User: The target is an Hpt domain from Lachnospiraceae: MRKFLLKFLDDKSYADLERTLSEGDYKEAFRAAHTLKGVCQNLSLISIYQVSSQLTEELRNEDTAVPGNPNISDYMSKVTAEYHKTIEAIQELE

The starting design is this nanobody: QVQLVESGGGLVQAGDSLRLSCAASGRTSDIFNVAWFRQAPGKEREFVAAISWLGSITYYADSVRGRFTISKDNAKNTVNLRMNSLKSEDTAIYYCAAQTLGGGFNVYEPSNYAYWGQGTQVTVSS

Predicted starting complex, target first:
Amino acid sequence: MRKFLLKFLDDKSYADLERTLSEGDYKEAFRAAHTLKGVCQNLSLISIYQVSSQLTEELRNEDTAVPGNPNISDYMSKVTAEYHKTIEAIQELE
Amino acid sequence: QVQLVESGGGLVQAGDSLRLSCAASGRTSDIFNVAWFRQAPGKEREFVAAISWLGSITYYADSVRGRFTISKDNAKNTVNLRMNSLKSEDTAIYYCAAQTLGGGFNVYEPSNYAYWGQGTQVTVSS
Repeated sequence: MRKFLLKFLDDKSYADLERTLSEGDYKEAFRAAHTLKGVCQNLSLISIYQVSSQLTEELRNEDTAVPGNPNISDYMSKVTAEYHKTIEAIQELE
Repeated sequence: QVQLVESGGGLVQAGDSLRLSCAASGRTSDIFNVAWFRQAPGKEREFVAAISWLGSITYYADSVRGRFTISKDNAKNTVNLRMNSLKSEDTAIYYCAAQTLGGGFNVYEPSNYAYWGQGTQVTVSS
């Protein structure tokens, strides 16, 4: 239903992910990525769910959730791209 | 390539306000954060404020919080720094810088910024 998808526009987990990565808080970045993944799964937003899952797993463990890990850079780039596509698609339903 | 051009610097008195602008052009789709840094003579470059390119998340150094406001004009690809209640300690060359997704993410670290403007002088007299 369209109303459930419009709730995604109000979800703050992507903004939280951007902020926590920018602040170097990888523990909170994991929590934000995990929340974004769950929201996308519940709303059946498959493309962003898949890329946010990859980022979530890379942020899960202290050994990989470190500055300079190129996988985090790569996955975050994909999450950002899919987030924008998803937001645009949902906004077109209004 | 991203090009950044600052404007709006000048000489003002303590307590005055000033507005700096940073116009971005080129491959702006790759920008993650845009920041203002400043450098006083004989000192290290220091973080002032930043804004996320895709969102409205703002970041401020403690020394400017409550006095400076960073904002973005999406139509013009311009980032603005409104500086209120200026102090002599704010005297510096102010640089606009852009951080891309291909590098480090820490918004406060100058080494994470790939593109820099030429700088604009702000001088605050007593």

How does it sit on the target?

Model: All three CDR loops meet a helical surface. Numbering each chain sequentially, binder F32 in CDR1 rests against target E18, and N33 hydrogen-bonds to target S22. In CDR2, L54 meets target H84, I57 covers A15 and R19, and Y59 lies along R19, S22 and E23, hydrogen-bonding to S22.

In CDR3, L101 contacts target S77 and T80, the G103 backbone hydrogen-bonds to S73, and F105 nestles among L21, I72, S73 and M76. Binder V107 leans on target S22, and their backbones share a hydrogen bond. These structures, and every binding outcome, are computed predictions rather than measurements.

User: What does G to N at position 102 do?

Model: The modelled interaction gets stronger. The glycine has no lasting target contact, whereas asparagine grazes target S73, and binder L101 gains contact with target M76. Replacing a flexible glycine may steady CDR3. This candidate becomes the best design so far.

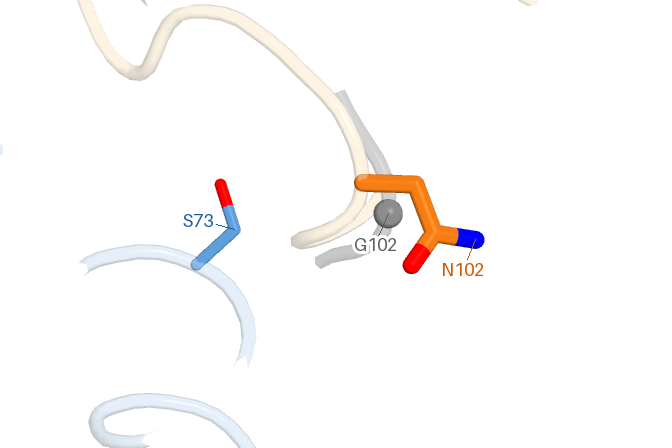
G to N at position 102 beside target S73, with the old side chain gray, the new one orange and target residues blue. The close-ups each come from a single predicted structure, whose polar contacts are dashed; the text follows the consensus of the predictions, so the two can differ.

User: Building on that, what about Y to L at position 59?

Model: The modelled interaction becomes much weaker, and the binder cannot be placed reliably. Tyrosine both touches target S22 and hydrogen-bonds to it. Leucine has neither the ring nor the hydroxyl, which probably costs that hold. Y59 stays.

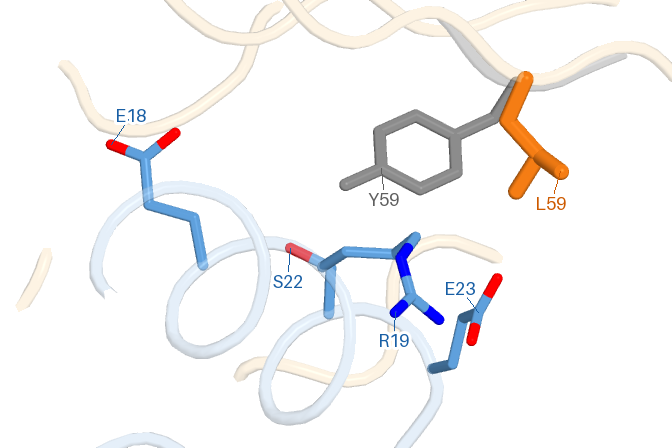
Y to L at position 59, overlaid on the earlier pose near target E18, R19, S22 and E23.

User: And G to D at position 55?

Model: This greatly weakens the modelled interaction. The CDR2 glycine just brushes target E18, while with aspartate the binder sits differently, its backbone hydrogen-bonding to target N42. A negative charge beside E18 plausibly disfavors the original placement. The mutation is dropped.

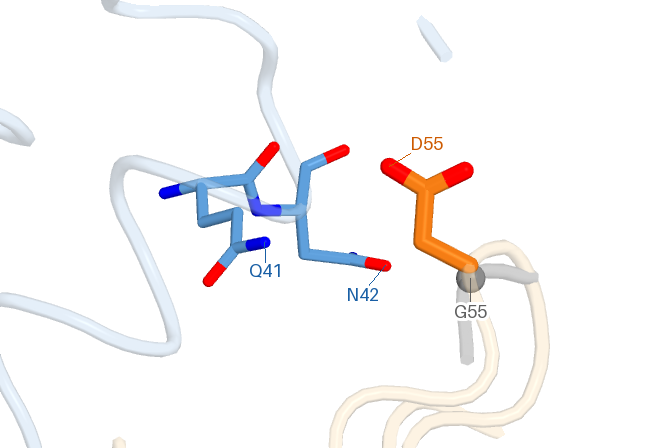
G to D at position 55 near target Q41 and N42, with the old binder overlaid on the new pose.

User: How does V to T at position 107 fare?

Model: The modelled interaction is far weaker, with no dependable pose. Threonine has valine's shape but swaps a methyl for a hydroxyl. The loss suggests that a nonpolar fit against target S22 matters alongside the backbone hydrogen bond, so valine remains.

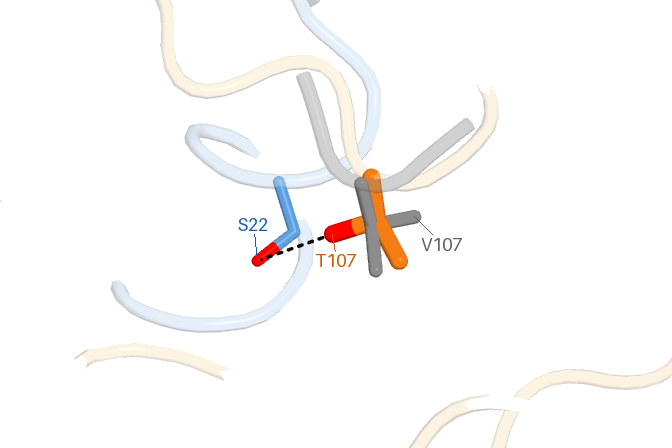
V to T at position 107 beside target S22.

User: What if F to I at position 32 comes with I to V at position 57?

Model: Together they make the modelled interaction much weaker and leave the placement uncertain. Binder F32 lies against target E18, and I57 against A15 and R19. Both replacements offer less surface, but their effects cannot be separated. Neither is kept.

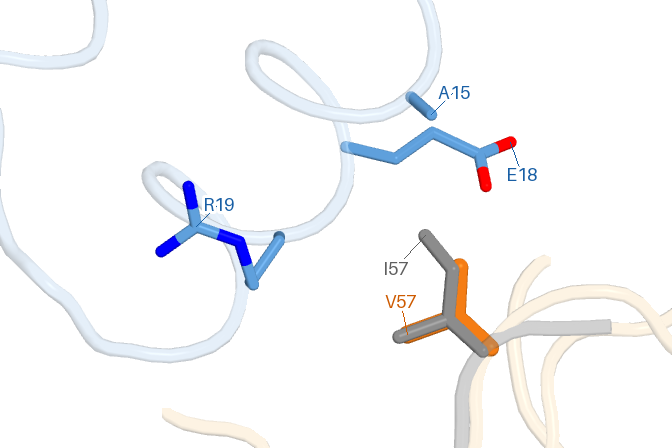
I to V at position 57, overlaid on the earlier pose near target A15, E18 and R19.

User: What about F to E at position 32 alone?

Model: The modelled interaction weakens sharply, and no clear pose emerges. The ring that rests on target E18 gives way to an acid. Losing that broad nonpolar face is a likely cause, perhaps compounded by like charges meeting. F32 is retained.

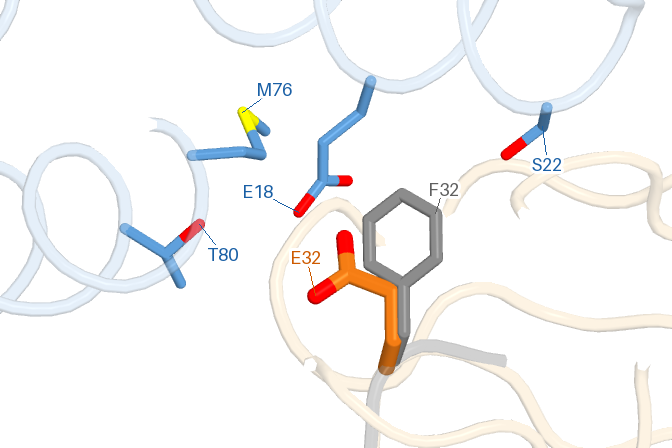
F to E at position 32, overlaid on the earlier pose near target E18, S22, M76 and T80.

User: Suppose we combine N to H at position 33 and V to A at position 107?

Model: The pair gives a far weaker modelled interaction. Histidine still hydrogen-bonds to target S22, and alanine keeps the backbone bond but loses valine's snug contact there. Binder S52 gains a hydrogen bond to target E18, which I57 now touches too. The lost valine contact may matter, though histidine could share the blame. Both mutations are discarded.

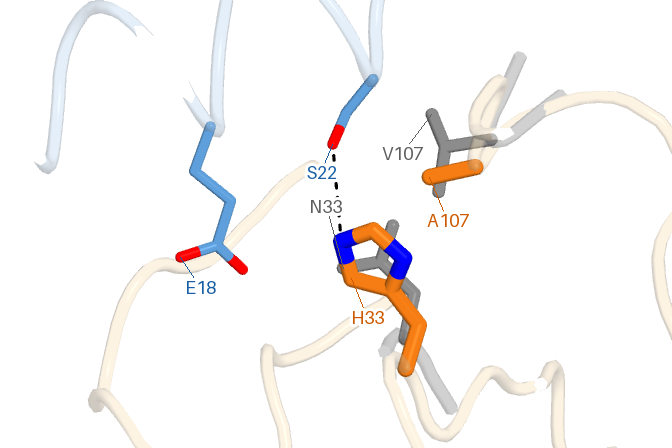
N to H at position 33 and V to A at position 107, with target E18 and S22.

User: Does V to N at position 107 change things?

Model: It leaves the modelled interaction much weaker and the pose unresolved. Like threonine, asparagine puts a polar group where valine meets target S22, apparently a poor trade despite the extra capacity for hydrogen bonding. V107 stays.

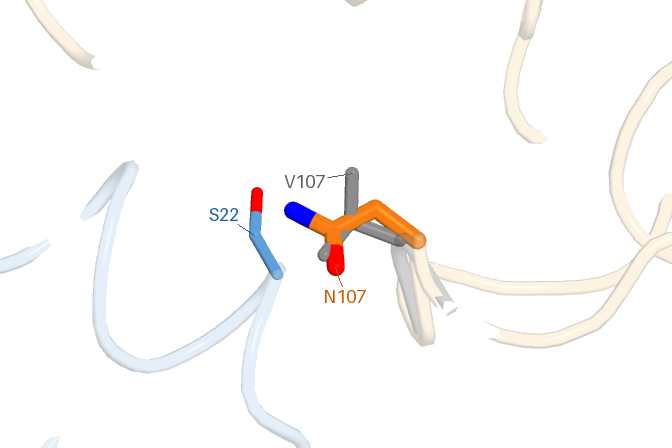
V to N at position 107, overlaid on the earlier pose beside target S22.

User: What happens with L to K at position 101?

Model: The modelled interaction gets far weaker, with no trustworthy placement. In the best design so far, this leucine lies against target M76 and S77, and its backbone hydrogen-bonds to S73. Lysine probably suits that patch less well than a branched, nonpolar side chain, and it is not adopted.

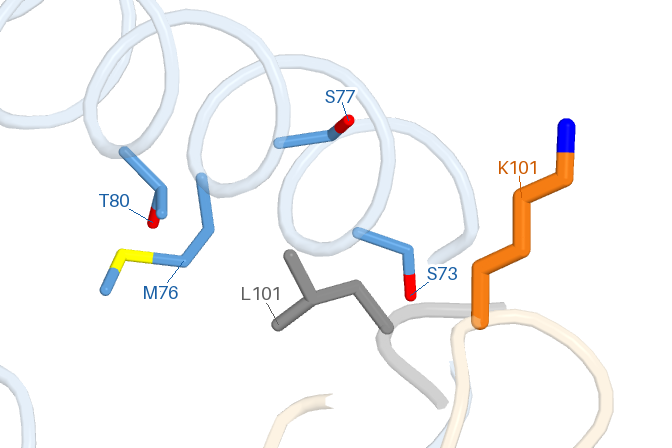
L to K at position 101, overlaid on the earlier pose near target S73, M76, S77 and T80.

User: And S to H at position 52?

Model: A much weaker modelled interaction results, and the binder's position is in doubt. This CDR2 serine only skims target E18, so its contacts do little to explain so large a loss. Serine remains.

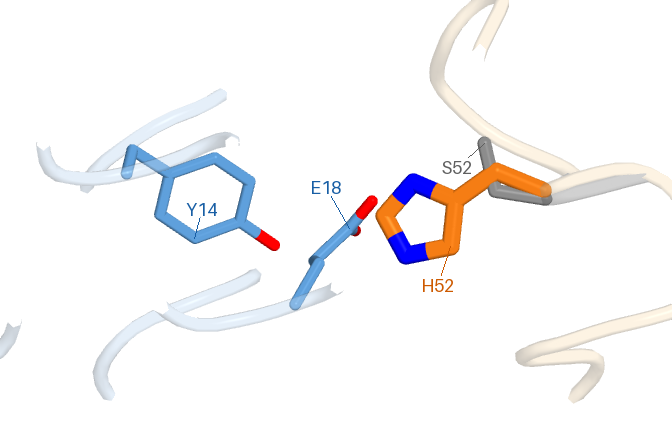
S to H at position 52, overlaid on the earlier pose near target Y14 and E18.

User: How about F to L at position 32?

Model: The modelled interaction is greatly weakened, without a reliable pose. Leucine is nonpolar and uncharged, yet does not stand in for phenylalanine against target E18. That points to the ring's size or flatness as the useful feature, and F32 stays.

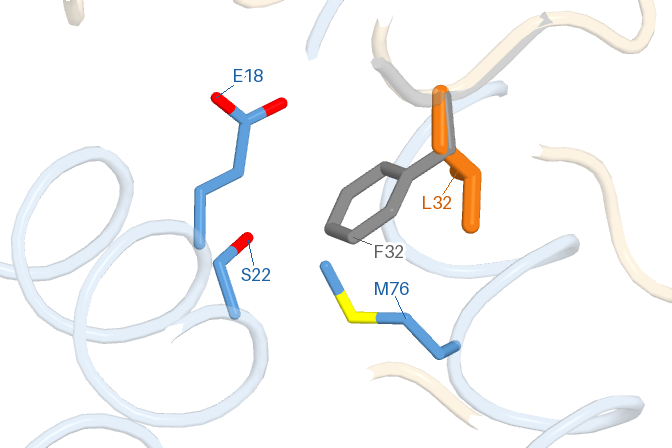
F to L at position 32, overlaid on the earlier pose near target E18, S22 and M76.

User: What does Y to D at position 59 give?

Model: It gives a far weaker modelled interaction and no settled placement. Aspartate can accept hydrogen bonds, but is probably too short to reproduce tyrosine's hold on target S22. With leucine also unsuitable, both ring and polar tip may count. Tyrosine is kept.

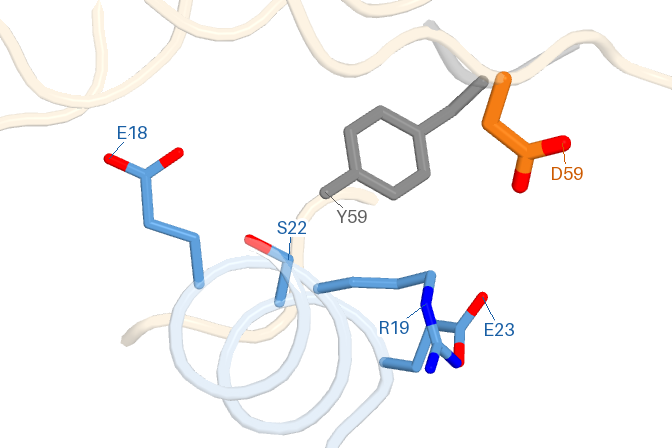
Y to D at position 59, overlaid on the earlier pose near target E18, R19, S22 and E23.

User: What about L to S at position 101?

Model: The modelled interaction becomes much weaker. The binder shifts, and serine meets target K3 and F4 instead of leucine's partners, S73, M76 and S77. As with lysine, giving up the nonpolar side chain seems to undermine the original site. L101 remains.

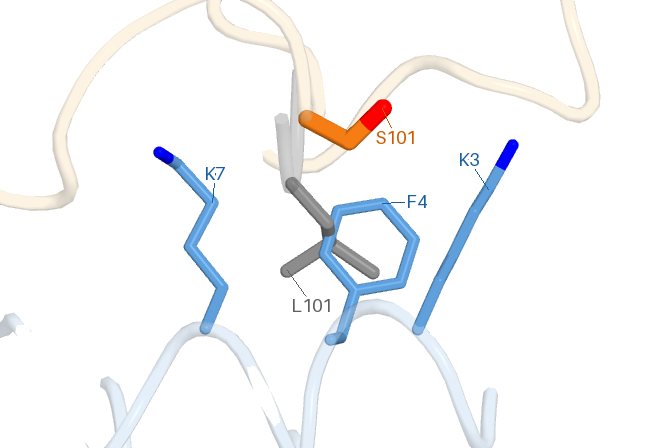
L to S at position 101 near target K3, F4 and K7, with the old binder overlaid on the new pose.

User: And V to L at position 107?

Model: Leucine makes the modelled interaction far weaker. The pose changes, and this residue's backbone hydrogen-bonds to target T35 instead of S22. Being nonpolar is apparently not enough, and valine's compact shape seems to matter too. It stays in place.

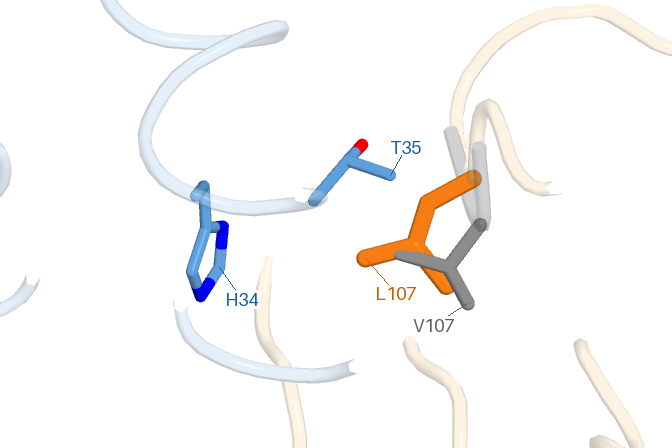
V to L at position 107 near target H34 and T35, with the old binder overlaid on the new pose.

User: How do S to T at position 52 and Y to D at position 59 do together?

Model: The modelled interaction weakens greatly, and the pose is uncertain. The pair alters a light touch on target E18 and removes tyrosine's hold on S22. Aspartate alone already causes a large loss, so this says little about threonine. Neither goes forward.

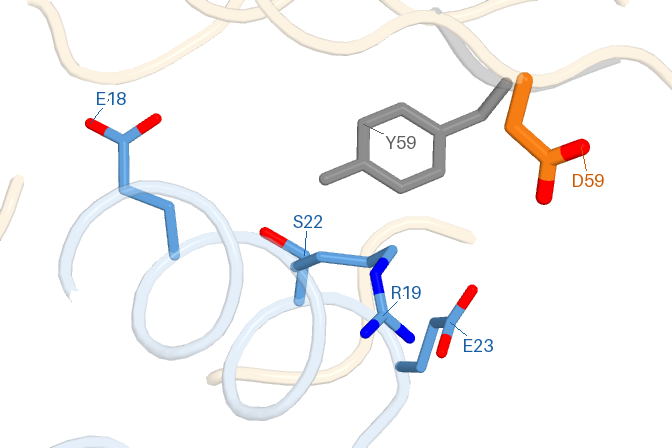
Y to D at position 59 from the paired mutations, overlaid on the earlier pose near target E18, R19, S22 and E23.

User: What about S to G at position 52?

Model: This candidate has a much weaker modelled interaction and no convincing pose. Serine's faint contact with target E18 hardly accounts for that. Since both enlarging and removing the side chain hurt, it may help shape CDR2. S52 is retained.

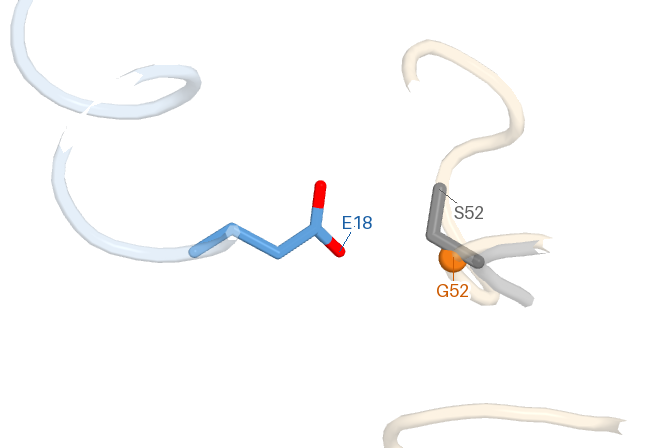
S to G at position 52 beside target E18.

User: What if we make G to P at position 104 and P to E at position 110?

Model: The modelled interaction grows stronger. P104 lightly touches target G68, where glycine has no lasting contact, and position 110 has no stable target partner either way. Elsewhere, the backbone hydrogen bond to target S73 passes from binder L101 to N102. L101 trades target M76 for T80, and F105 loses target I72.

Proline may stiffen CDR3 in a useful shape, but neither mutation can be credited alone. Both enter the best design so far.

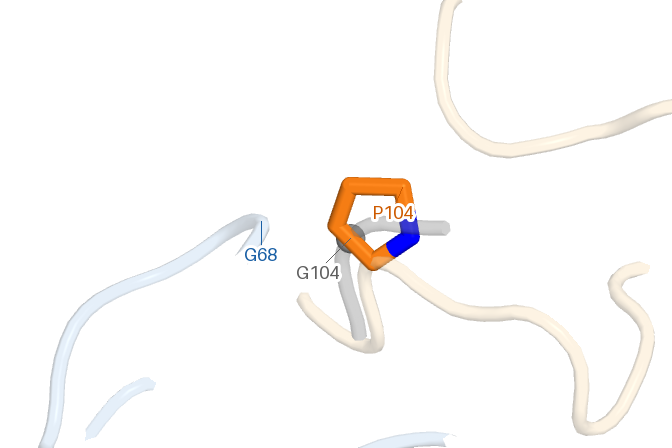
G to P at position 104 beside target G68.

User: From there, what does F to Y at position 105 do?

Model: The modelled interaction is essentially unchanged. Either ring sits against target L21, S73 and M76, so the added hydroxyl seems tolerated without contributing much. Phenylalanine stays.

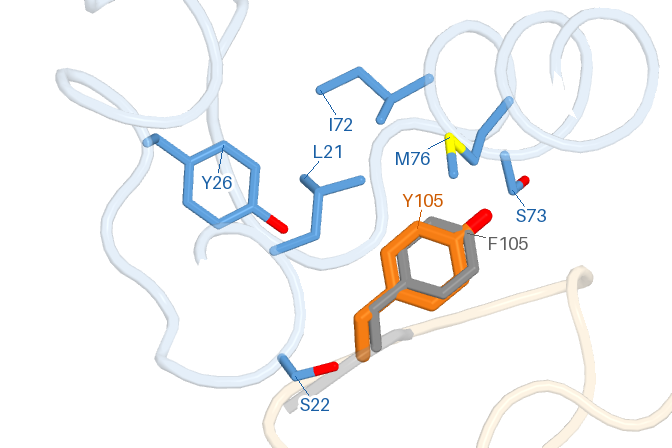
F to Y at position 105 among target L21, S22, Y26, I72, S73 and M76.

User: And G to K at position 55?

Model: Lysine strengthens the modelled interaction. The glycine now has no consistent target contact, whereas lysine stretches along target Y14, A15, E18 and Y83 and hydrogen-bonds to Y83. Binder S52 gains a hydrogen bond to target E18, and L54 reaches Y83, although I57 leaves A15.

The long chain likely fills unused space, and a positive charge near E18 would also fit aspartate's opposite effect. This mutation is carried forward.

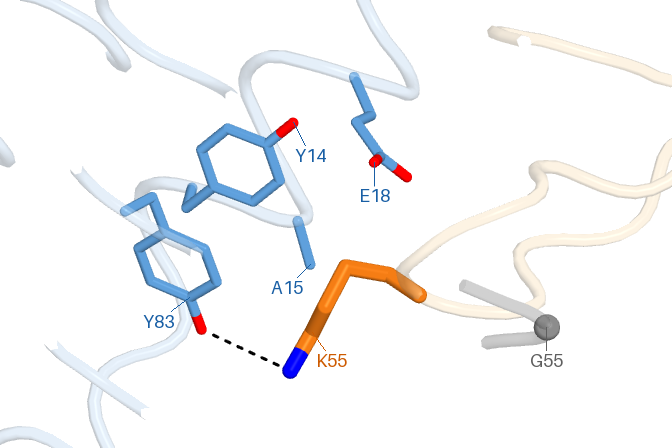
G to K at position 55 near target Y14, A15, E18 and Y83, with the old binder overlaid on the new pose.

User: Which design is best overall?

Model: The one carrying K55, N102, P104 and E110. Its modelled interaction is far stronger than the starting design's, and its interface is predicted with confidence.

Its sequence is: QVQLVESGGGLVQAGDSLRLSCAASGRTSDIFNVAWFRQAPGKEREFVAAISWLKSITYYADSVRGRFTISKDNAKNTVNLRMNSLKSEDTAIYYCAAQTLNGPFNVYEESNYAYWGQGTQVTVSS

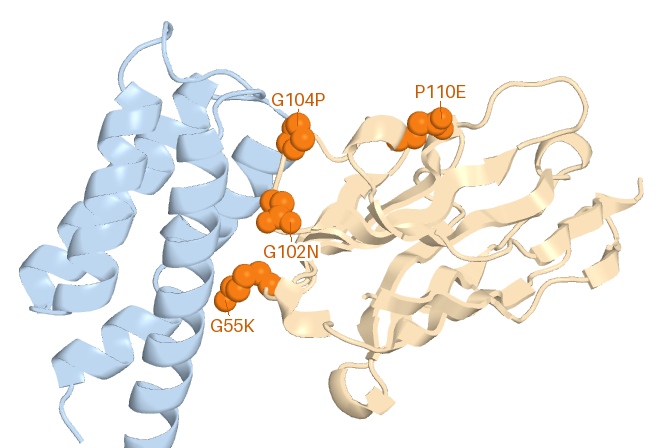
The whole final complex, with the target pale blue, the binder pale orange and side chains that differ from the start as orange spheres.

User: So what does this target want from a binder?

Model: The predictions favor a close fit around target S22: a hydrogen bond from binder N33, tyrosine at 59, and a compact, nonpolar valine at 107 that pairs backbone to backbone. Around target E18, they favor phenylalanine at 32, serine at 52 and a long, positive lysine at 55 that also reaches target Y83. Nonpolar L54 and I57 flank these, against target Y14, Y83 and H84, and against R19, respectively.

In CDR3, they favor leucine at 101 against target S77 and T80, and either phenylalanine or tyrosine at 105 against L21, S73 and M76. Asparagine is preferred to glycine at 102, while P104 and E110 are supported only as a pair.

They argue against aspartate at 55, losing the rings at 32 or 59, resizing 52, making 101 or 107 polar, or enlarging 107. The predicted gains come from changing residues with little target contact while preserving the side chains that already fit.